Q: Which residue stands out at this site?

A: A loop tyrosine of the target, a nitroreductase family deazaflavin-dependent oxidoreductase from the Terrabacteria group. The first and second helices of a 94-residue minibinder both rest against it.

Q: Here is the target: MPTYRRLIIAWLFVPLHRLVFRLSGGRLLGRLEGHGILILVTRGRRSGKQRSSPLMYFRFDGSDDLIVVASNYGQDHHPAWYLNAAADPAVSVETAGARFSAEAHIARGPEREALFARVADANARFAGYRAATDREIPVVALRRVAP

And the starting binder: DEPKVVVFLVDVIITDENGNEVPSVKTVVGVRVNLGNDEDEEEQIDEALQTITIALQMVLGPKKFDPMKFMKNKKALKKFKKQYKKLKKQLKKQ

Predicted structure:
Amino acid sequence: MPTYRRLIIAWLFVPLHRLVFRLSGGRLLGRLEGHGILILVTRGRRSGKQRSSPLMYFRFDGSDDLIVVASNYGQDHHPAWYLNAAADPAVSVETAGARFSAEAHIARGPEREALFARVADANARFAGYRAATDREIPVVALRRVAP
Amino acid sequence: DEPKVVVFLVDVIITDENGNEVPSVKTVVGVRVNLGNDEDEEEQIDEALQTITIALQMVLGPKKFDPMKFMKNKKALKKFKKQYKKLKKQLKKQ
């Protein structure tokens, strides 16, 4: 019975030009722990080039916003996608049935606390992520922008 | 200018209570890499790690894979970063 999990990634370098992967440019269109996965496309704040990040998202009654959390799995630094979205909130979102432009709204103060509490209630892992760091974990509402 | 697809063979190694390695799952994860853009290299590495972490969560499930413990393993992540940079340099020479 394993009681400790330390994951070591071993990889093989393979220069494949035509292998299709369903993430970052292929699309990872599925569900994880009962929640959807989206691809968030941001502008790289240093290069100006588009970056793609797969994120679990949440949807709550009374809003069409897609909620993503910059937990970075409890690490002490912000993920790159958050820093990019904070610098340029004009982003794109891909879900399992739609691609659309969105504005990244960074929740603050009581709004952030309320949204985080709803996220943690929907998925207990996020309470663990918050407990693992002193960093105030940002919560971002992705608001669809009409074409 | 066009991104290249780099394929990682990801071997998930689980250590039992005695410290022995118990291999459980191998999977293949493709990551797009822009070889001509070193300005975003740390972001490219971060994106690759996020992609791998999501893939492992989906393949292994919550009982076999803890993404928080994976991302807190500083030695493994530092090793991944070094290998990613080495791979990128090798691909530029081709």
């Amino acid at each position: 019975m394993p009681t400790y999990r330390r994951l070591i990634i071993a990889w093989l370098f393979v220069p494949l030009h035509r292998l299709v992967f369903r993430l970052s440019g292929g699309r990872l269109l599925g569900r994880l722990e009962g929640h959807g996965i989206l691809i968030l496309v941001t502008r790289g704040r240093r290069s100006g080039k588009q970056r793609s990040s797969p994120l679990m998202y949440f949807r709550f009654d009374g809003s069409d916003d897609l909620i993503v959390v910059a937990s970075n799995y409890g690490q002490d630094h912000h993920p790159a996608w958050y820093l990019n979205a904070a610098a340029d909130p004009a982003v794109s979102v891909e879900t399992a049935g739609a691609r659309f432009s969105a504005e990244a709204h960074i929740a603050r103060g009581p709004e952030r606390e309320a949204l985080f509490a709803r996220v943690a209630d929907a998925n207990a892992r996020f309470a663990g992520y918050r407990a693992a760091t002193d960093r105030e974990i940002p919560v971002v509402a992705l608001r669809r922008v009409a074409p | 200018d066009e991104p290249k697809v780099v394929v990682f063979l990801v071997d998930v190694i689980i250590t039992d209570e005695n410290g022995n390695e118990v291999p459980s799952v191998k999977t293949v994860v493709g990551v797009r890499v822009n070889l001509g853009n070193d300005e975003d290299e740390e972001e490219q590495i971060d994106e690759a790690l996020q992609t791998i972490t999501i893939a492992l969560q989906m393949v292994l499930g919550p009982k076999k894979f803890d993404p928080m413990k994976f991302m807190k393993n500083k030695k493994a992540l530092k090793k991944f970063k070094k290998q990613y940079k080495k791979l990128k340099k090798q691909l530029k020479k081709q």

How are its mutants judged?

A: Each is compared with the running best. All structures and effects come from computed predictions of the interface, not from measurement.

Q: What does N34D/V59T do to binding?

A: Predicted binding strengthens, making this the running best. In a binder loop, N34 only grazes target K49, whereas D34 forms a salt bridge with target R51. Binder position 59 has no stable contact either way, and L91 leaves target F13. Charge pairing may help, but neither substitution is tested alone.

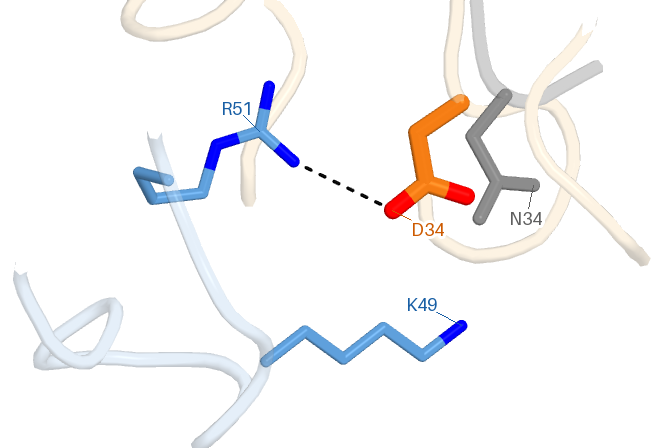
N34D near target K49 and R51, with the old side chain gray, the new one orange and target residues blue. Throughout, dashed lines are the polar contacts of just the one model drawn; a bond that most other predictions lack is treated as absent in the text.

Q: True or false: Q44E would cost some binding.

A: False; predicted binding is retained, and the running best stands. Either side chain, in the binder's first helix, just brushes target R51. The bridge from binder D34 to R51 disappears, suggesting it is dispensable.

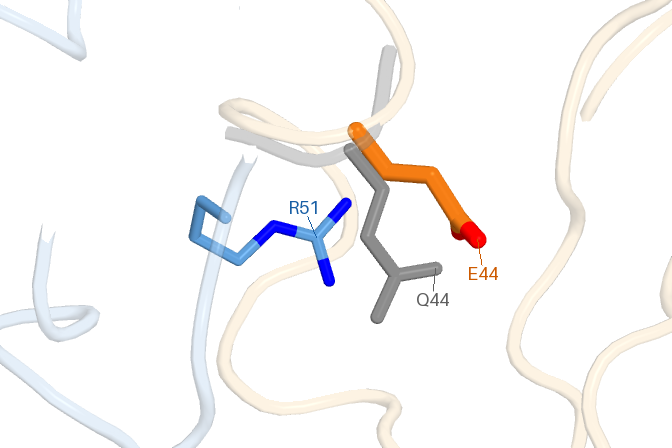
Q44E beside target R51.

Q: Is V10L an upgrade or a downgrade?

A: Neither; it is predicted to be a sideways move and is not kept. Valine in the binder's first strand makes no lasting contact, and the longer leucine only skims target L7 and I8.

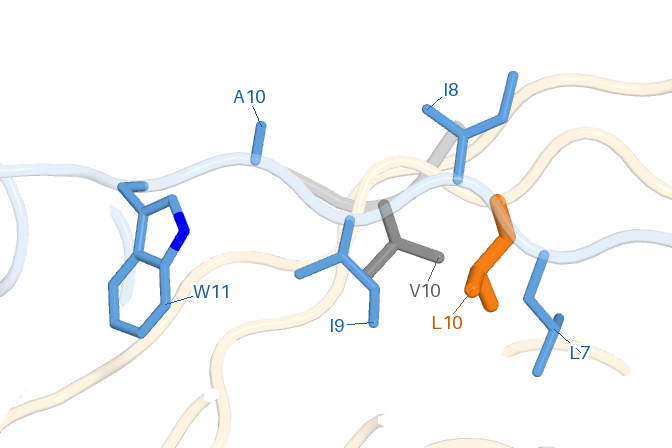
V10L with target residues L7 through W11.

Q: What consequence does L9V have?

A: Essentially none for predicted binding, so L9 stays. This strand position trades a backbone hydrogen bond with target L12 for one with A10. New contacts elsewhere, including binder V5 against target L16, bring no net benefit.

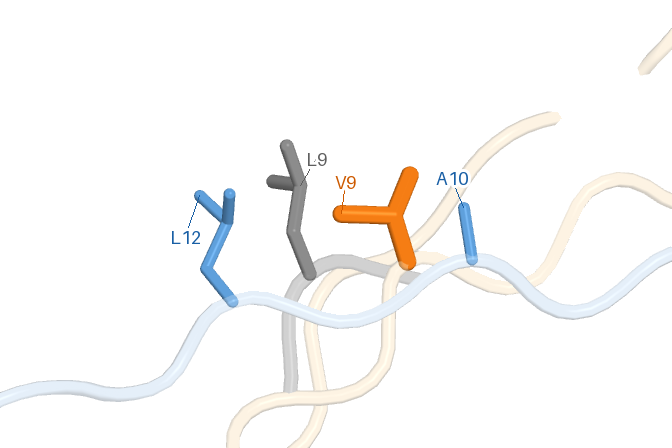
L9V with target A10 and L12.

Q: Would D1K cost the binder anything?

A: No, modelled binding holds, and the running best is unchanged. The binder's first residue has no settled target contact with either charge.

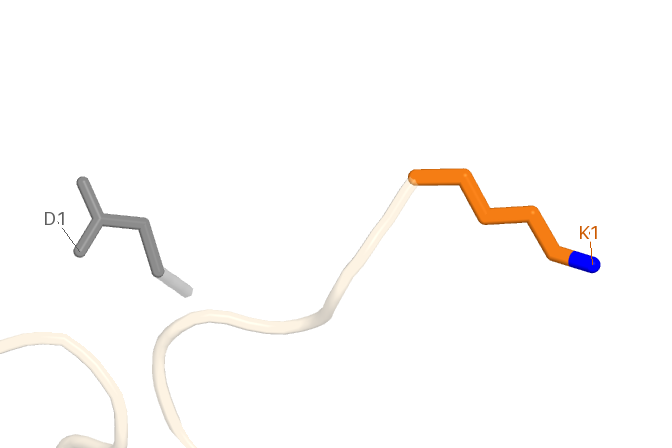
D1K, with the old binder overlaid on the new pose and no target residue near enough to draw.

Q: Upgrade or downgrade for E43D?

A: A predicted upgrade, carried forward. In the binder's first helix, E43 pairs with target R45, rests on A80 and hydrogen-bonds to N84. D43 gives up N84 but keeps A80 and bridges both R45 and R46. The shorter acid may position its charge better for this arginine-rich loop.

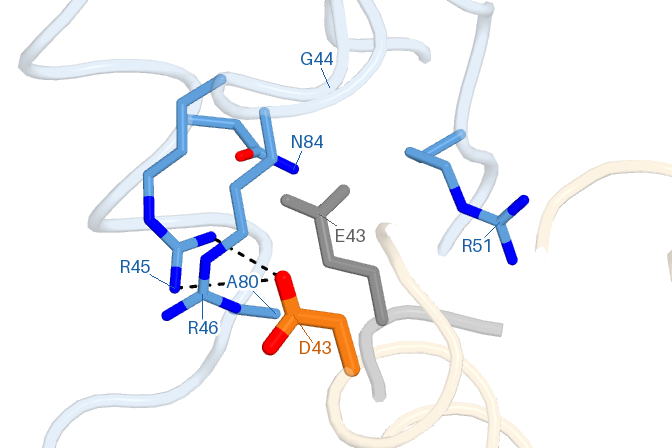
E43D among target R45, R46, A80 and N84.

Q: How does D43N affect binding?

A: Predicted binding weakens, so D43 stays. Asparagine still sits against target A80 but loses the salt bridges to R45 and R46. Since it is similar in size and neutral, charge is the likely cause, although some packing elsewhere also changes.

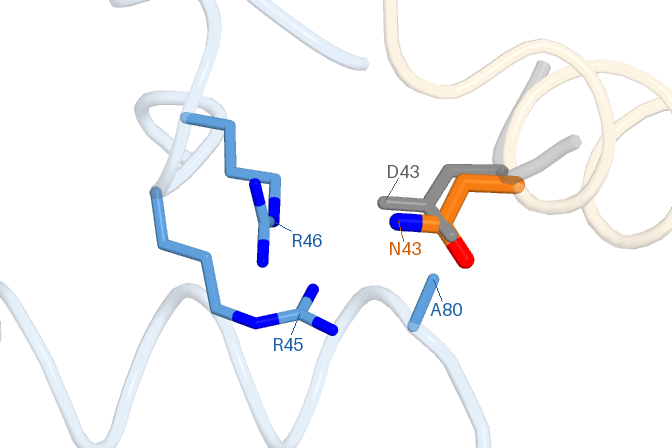
D43N with target R45, R46 and A80.

Q: True or false: R32I loses binding.

A: False; it gains predicted binding and becomes the running best. Neither residue, in the binder's third strand, holds a target contact in this comparison, so the effect may be indirect. The pose moves: binder V5 meets target P15, T51 meets target V14, and D40 hydrogen-bonds to the backbone of target S47. Binder D34 and D66 lose their links to target R51 and Y4.

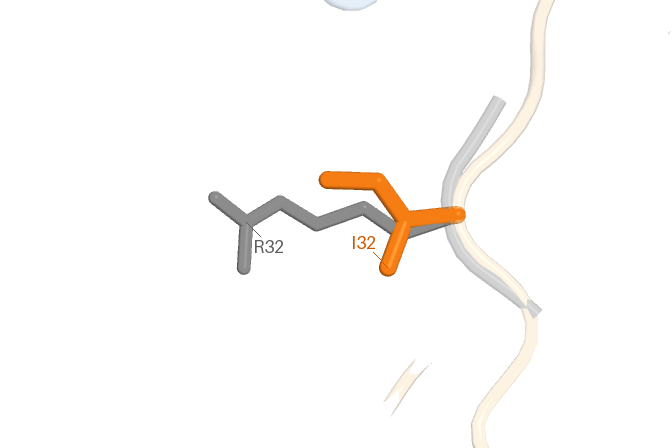
R32I, with the old binder overlaid on the new pose and no target residue near enough to draw.

Q: Is I52F a step up or down?

A: Down, by prediction, and it is dropped. I52 in the binder's first helix lightly touches target V14, while phenylalanine finds no stable partner. The binder shifts, regaining the D34 bridge but losing those new contacts with target P15, V14 and S47. Perhaps the ring disturbs how the helix sits.

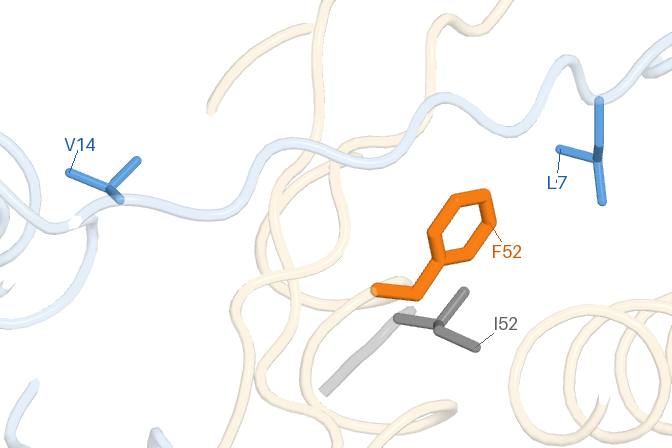
I52F with target L7 and V14.

Q: What follows from I54M?

A: Stronger predicted binding and a new running best. In the same helix, I54 lies against target P54, whereas M54 also reaches I37 and L55. A long, flexible side chain seems to fill this hydrophobic patch better, outweighing contacts lost at target S47 and G74.

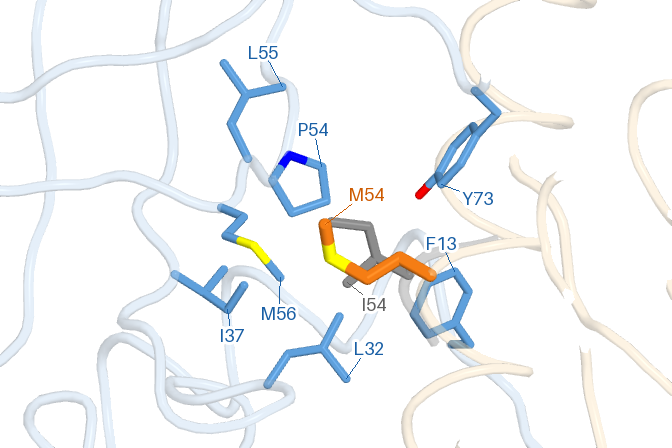
I54M among target residues including I37, P54 and L55.

Q: Would M54L give up some binding?

A: Yes, predicted binding falls, so M54 stays. Leucine keeps target I37 and P54 but misses L55, and the pose shifts, breaking contacts with target R125 and G74. Both branched residues trail methionine, suggesting that reach matters beyond hydrophobicity.

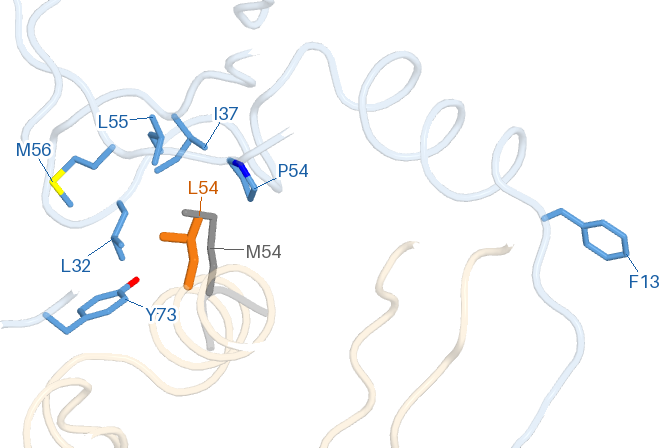
M54L among target residues including I37, P54 and L55.

Q: Is I52A/L60M an upgrade or a downgrade?

A: A predicted downgrade, not kept. Binder position 52 has no firm target contact before or after. Binder L60 leans on target I8, which M60 fails to do, and K72 loses its hydrogen bond to target G74. Lost packing or a cavity left by alanine could be responsible; this mutant cannot separate them.

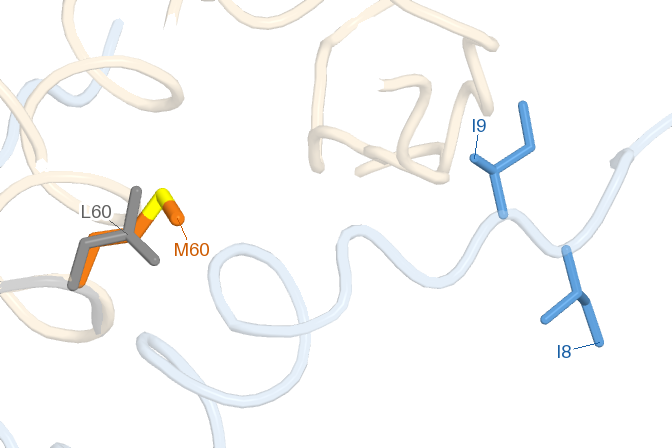
L60M with target I8 and I9.

Q: What does E17R/M68R do?

A: Predicted binding becomes far weaker, and the pair is discarded. Binder loop position 17 engages nothing on the target consistently. In the second helix, R68 keeps methionine's packing against target Y129 and adds a hydrogen bond to the G128 backbone. However, the pose changes, and binder D46, M58 and P67 lose target H77, I37 and R125, respectively. Added positive charge may suit this arginine-rich target poorly, but neither substitution can be singled out.

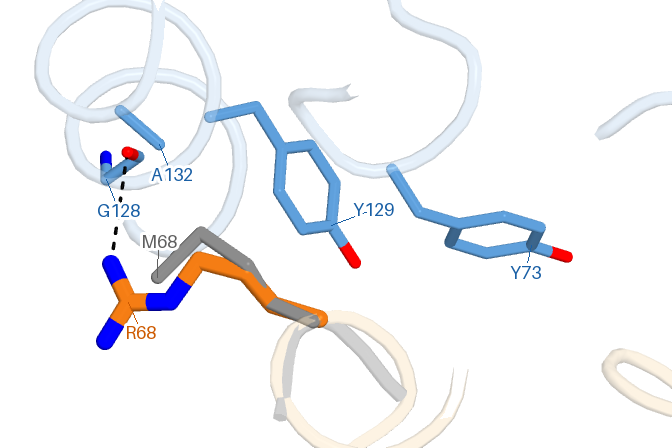
M68R with target Y73, G128, Y129 and A132.

Q: True or false: V25D costs binding.

A: True in the prediction, so V25 stays. This valine in the binder's third strand contacts target I8. Aspartate lies against target R5 instead, and binder M58 loses target I37. An acid is probably a poor replacement for that nonpolar contact, even with an arginine nearby.

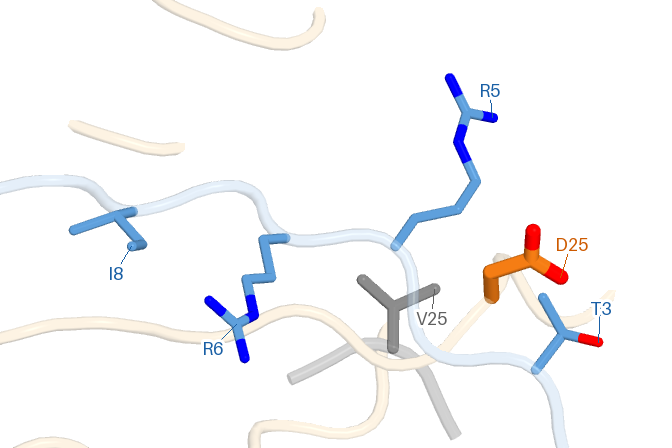
V25D with target T3, R5, R6 and I8.

Q: Is G30D a step up or down?

A: A predicted step down, not kept. G30, also in the third strand, lies lightly along target W11 through P15. Aspartate meets target V20 in a shifted pose, where binder D46 loses target H77 and M58 loses target L29 and I37. There may be little room for a charged side chain beside that hydrophobic stretch.

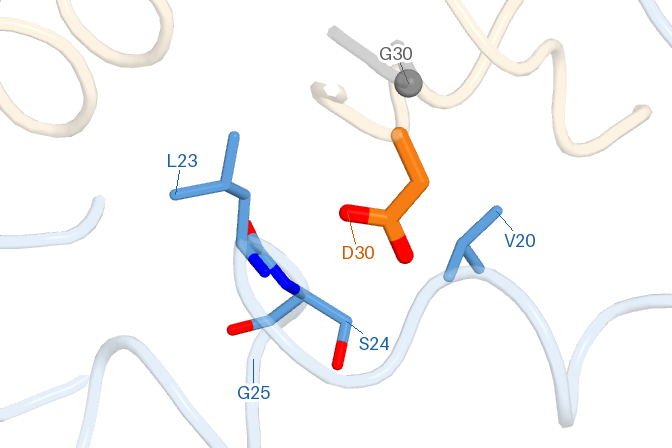
G30D with target V20, L23, S24 and G25, the old binder overlaid on the new pose.

Q: Which design is best overall?

A: R32I/N34D/E43D/I54M/V59T, which has a confidently modelled interface and is predicted to bind far better than the start: DEPKVVVFLVDVIITDENGNEVPSVKTVVGVIVDLGNDEDEEDQIDEALQTITMALQMTLGPKKFDPMKFMKNKKALKKFKKQYKKLKKQLKKQ

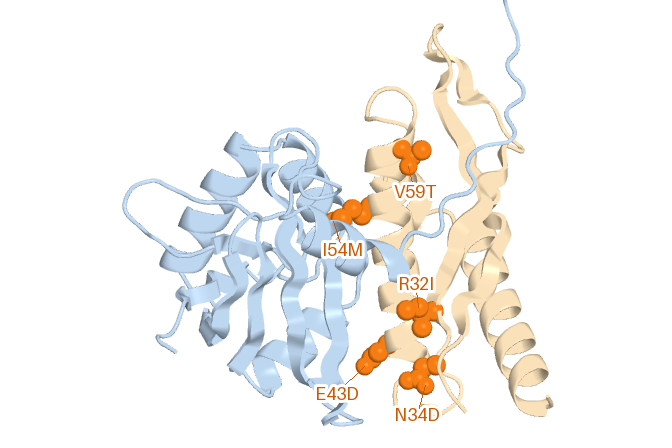
The final complex, with the target pale blue, the binder pale orange and side chains that differ from the start as orange spheres.

Q: What does this target want from a binder?

A: The predictions favor acids facing its arginines: binder D43 at target R45, and E47 at target R51. At position 43, aspartate beats both glutamate and asparagine. They also favor long hydrophobic side chains, with binder M54 on target I37, P54 and L55, and M58 alongside on target L29, L32 and I37.

In the best model, binder T53, Q57, P67 and M71 surround target Y73, though no mutant tests them. Binder K26 and V28 make backbone hydrogen bonds with target I8 and W11, while nonpolar V25 and L60 cover target I8, and I32 now meets target P15.

The predictions disfavor aspartate at binder positions 25 and 30, phenylalanine at 52, the branched isoleucine or leucine at 54, and the combinations I52A/L60M and, especially, E17R/M68R.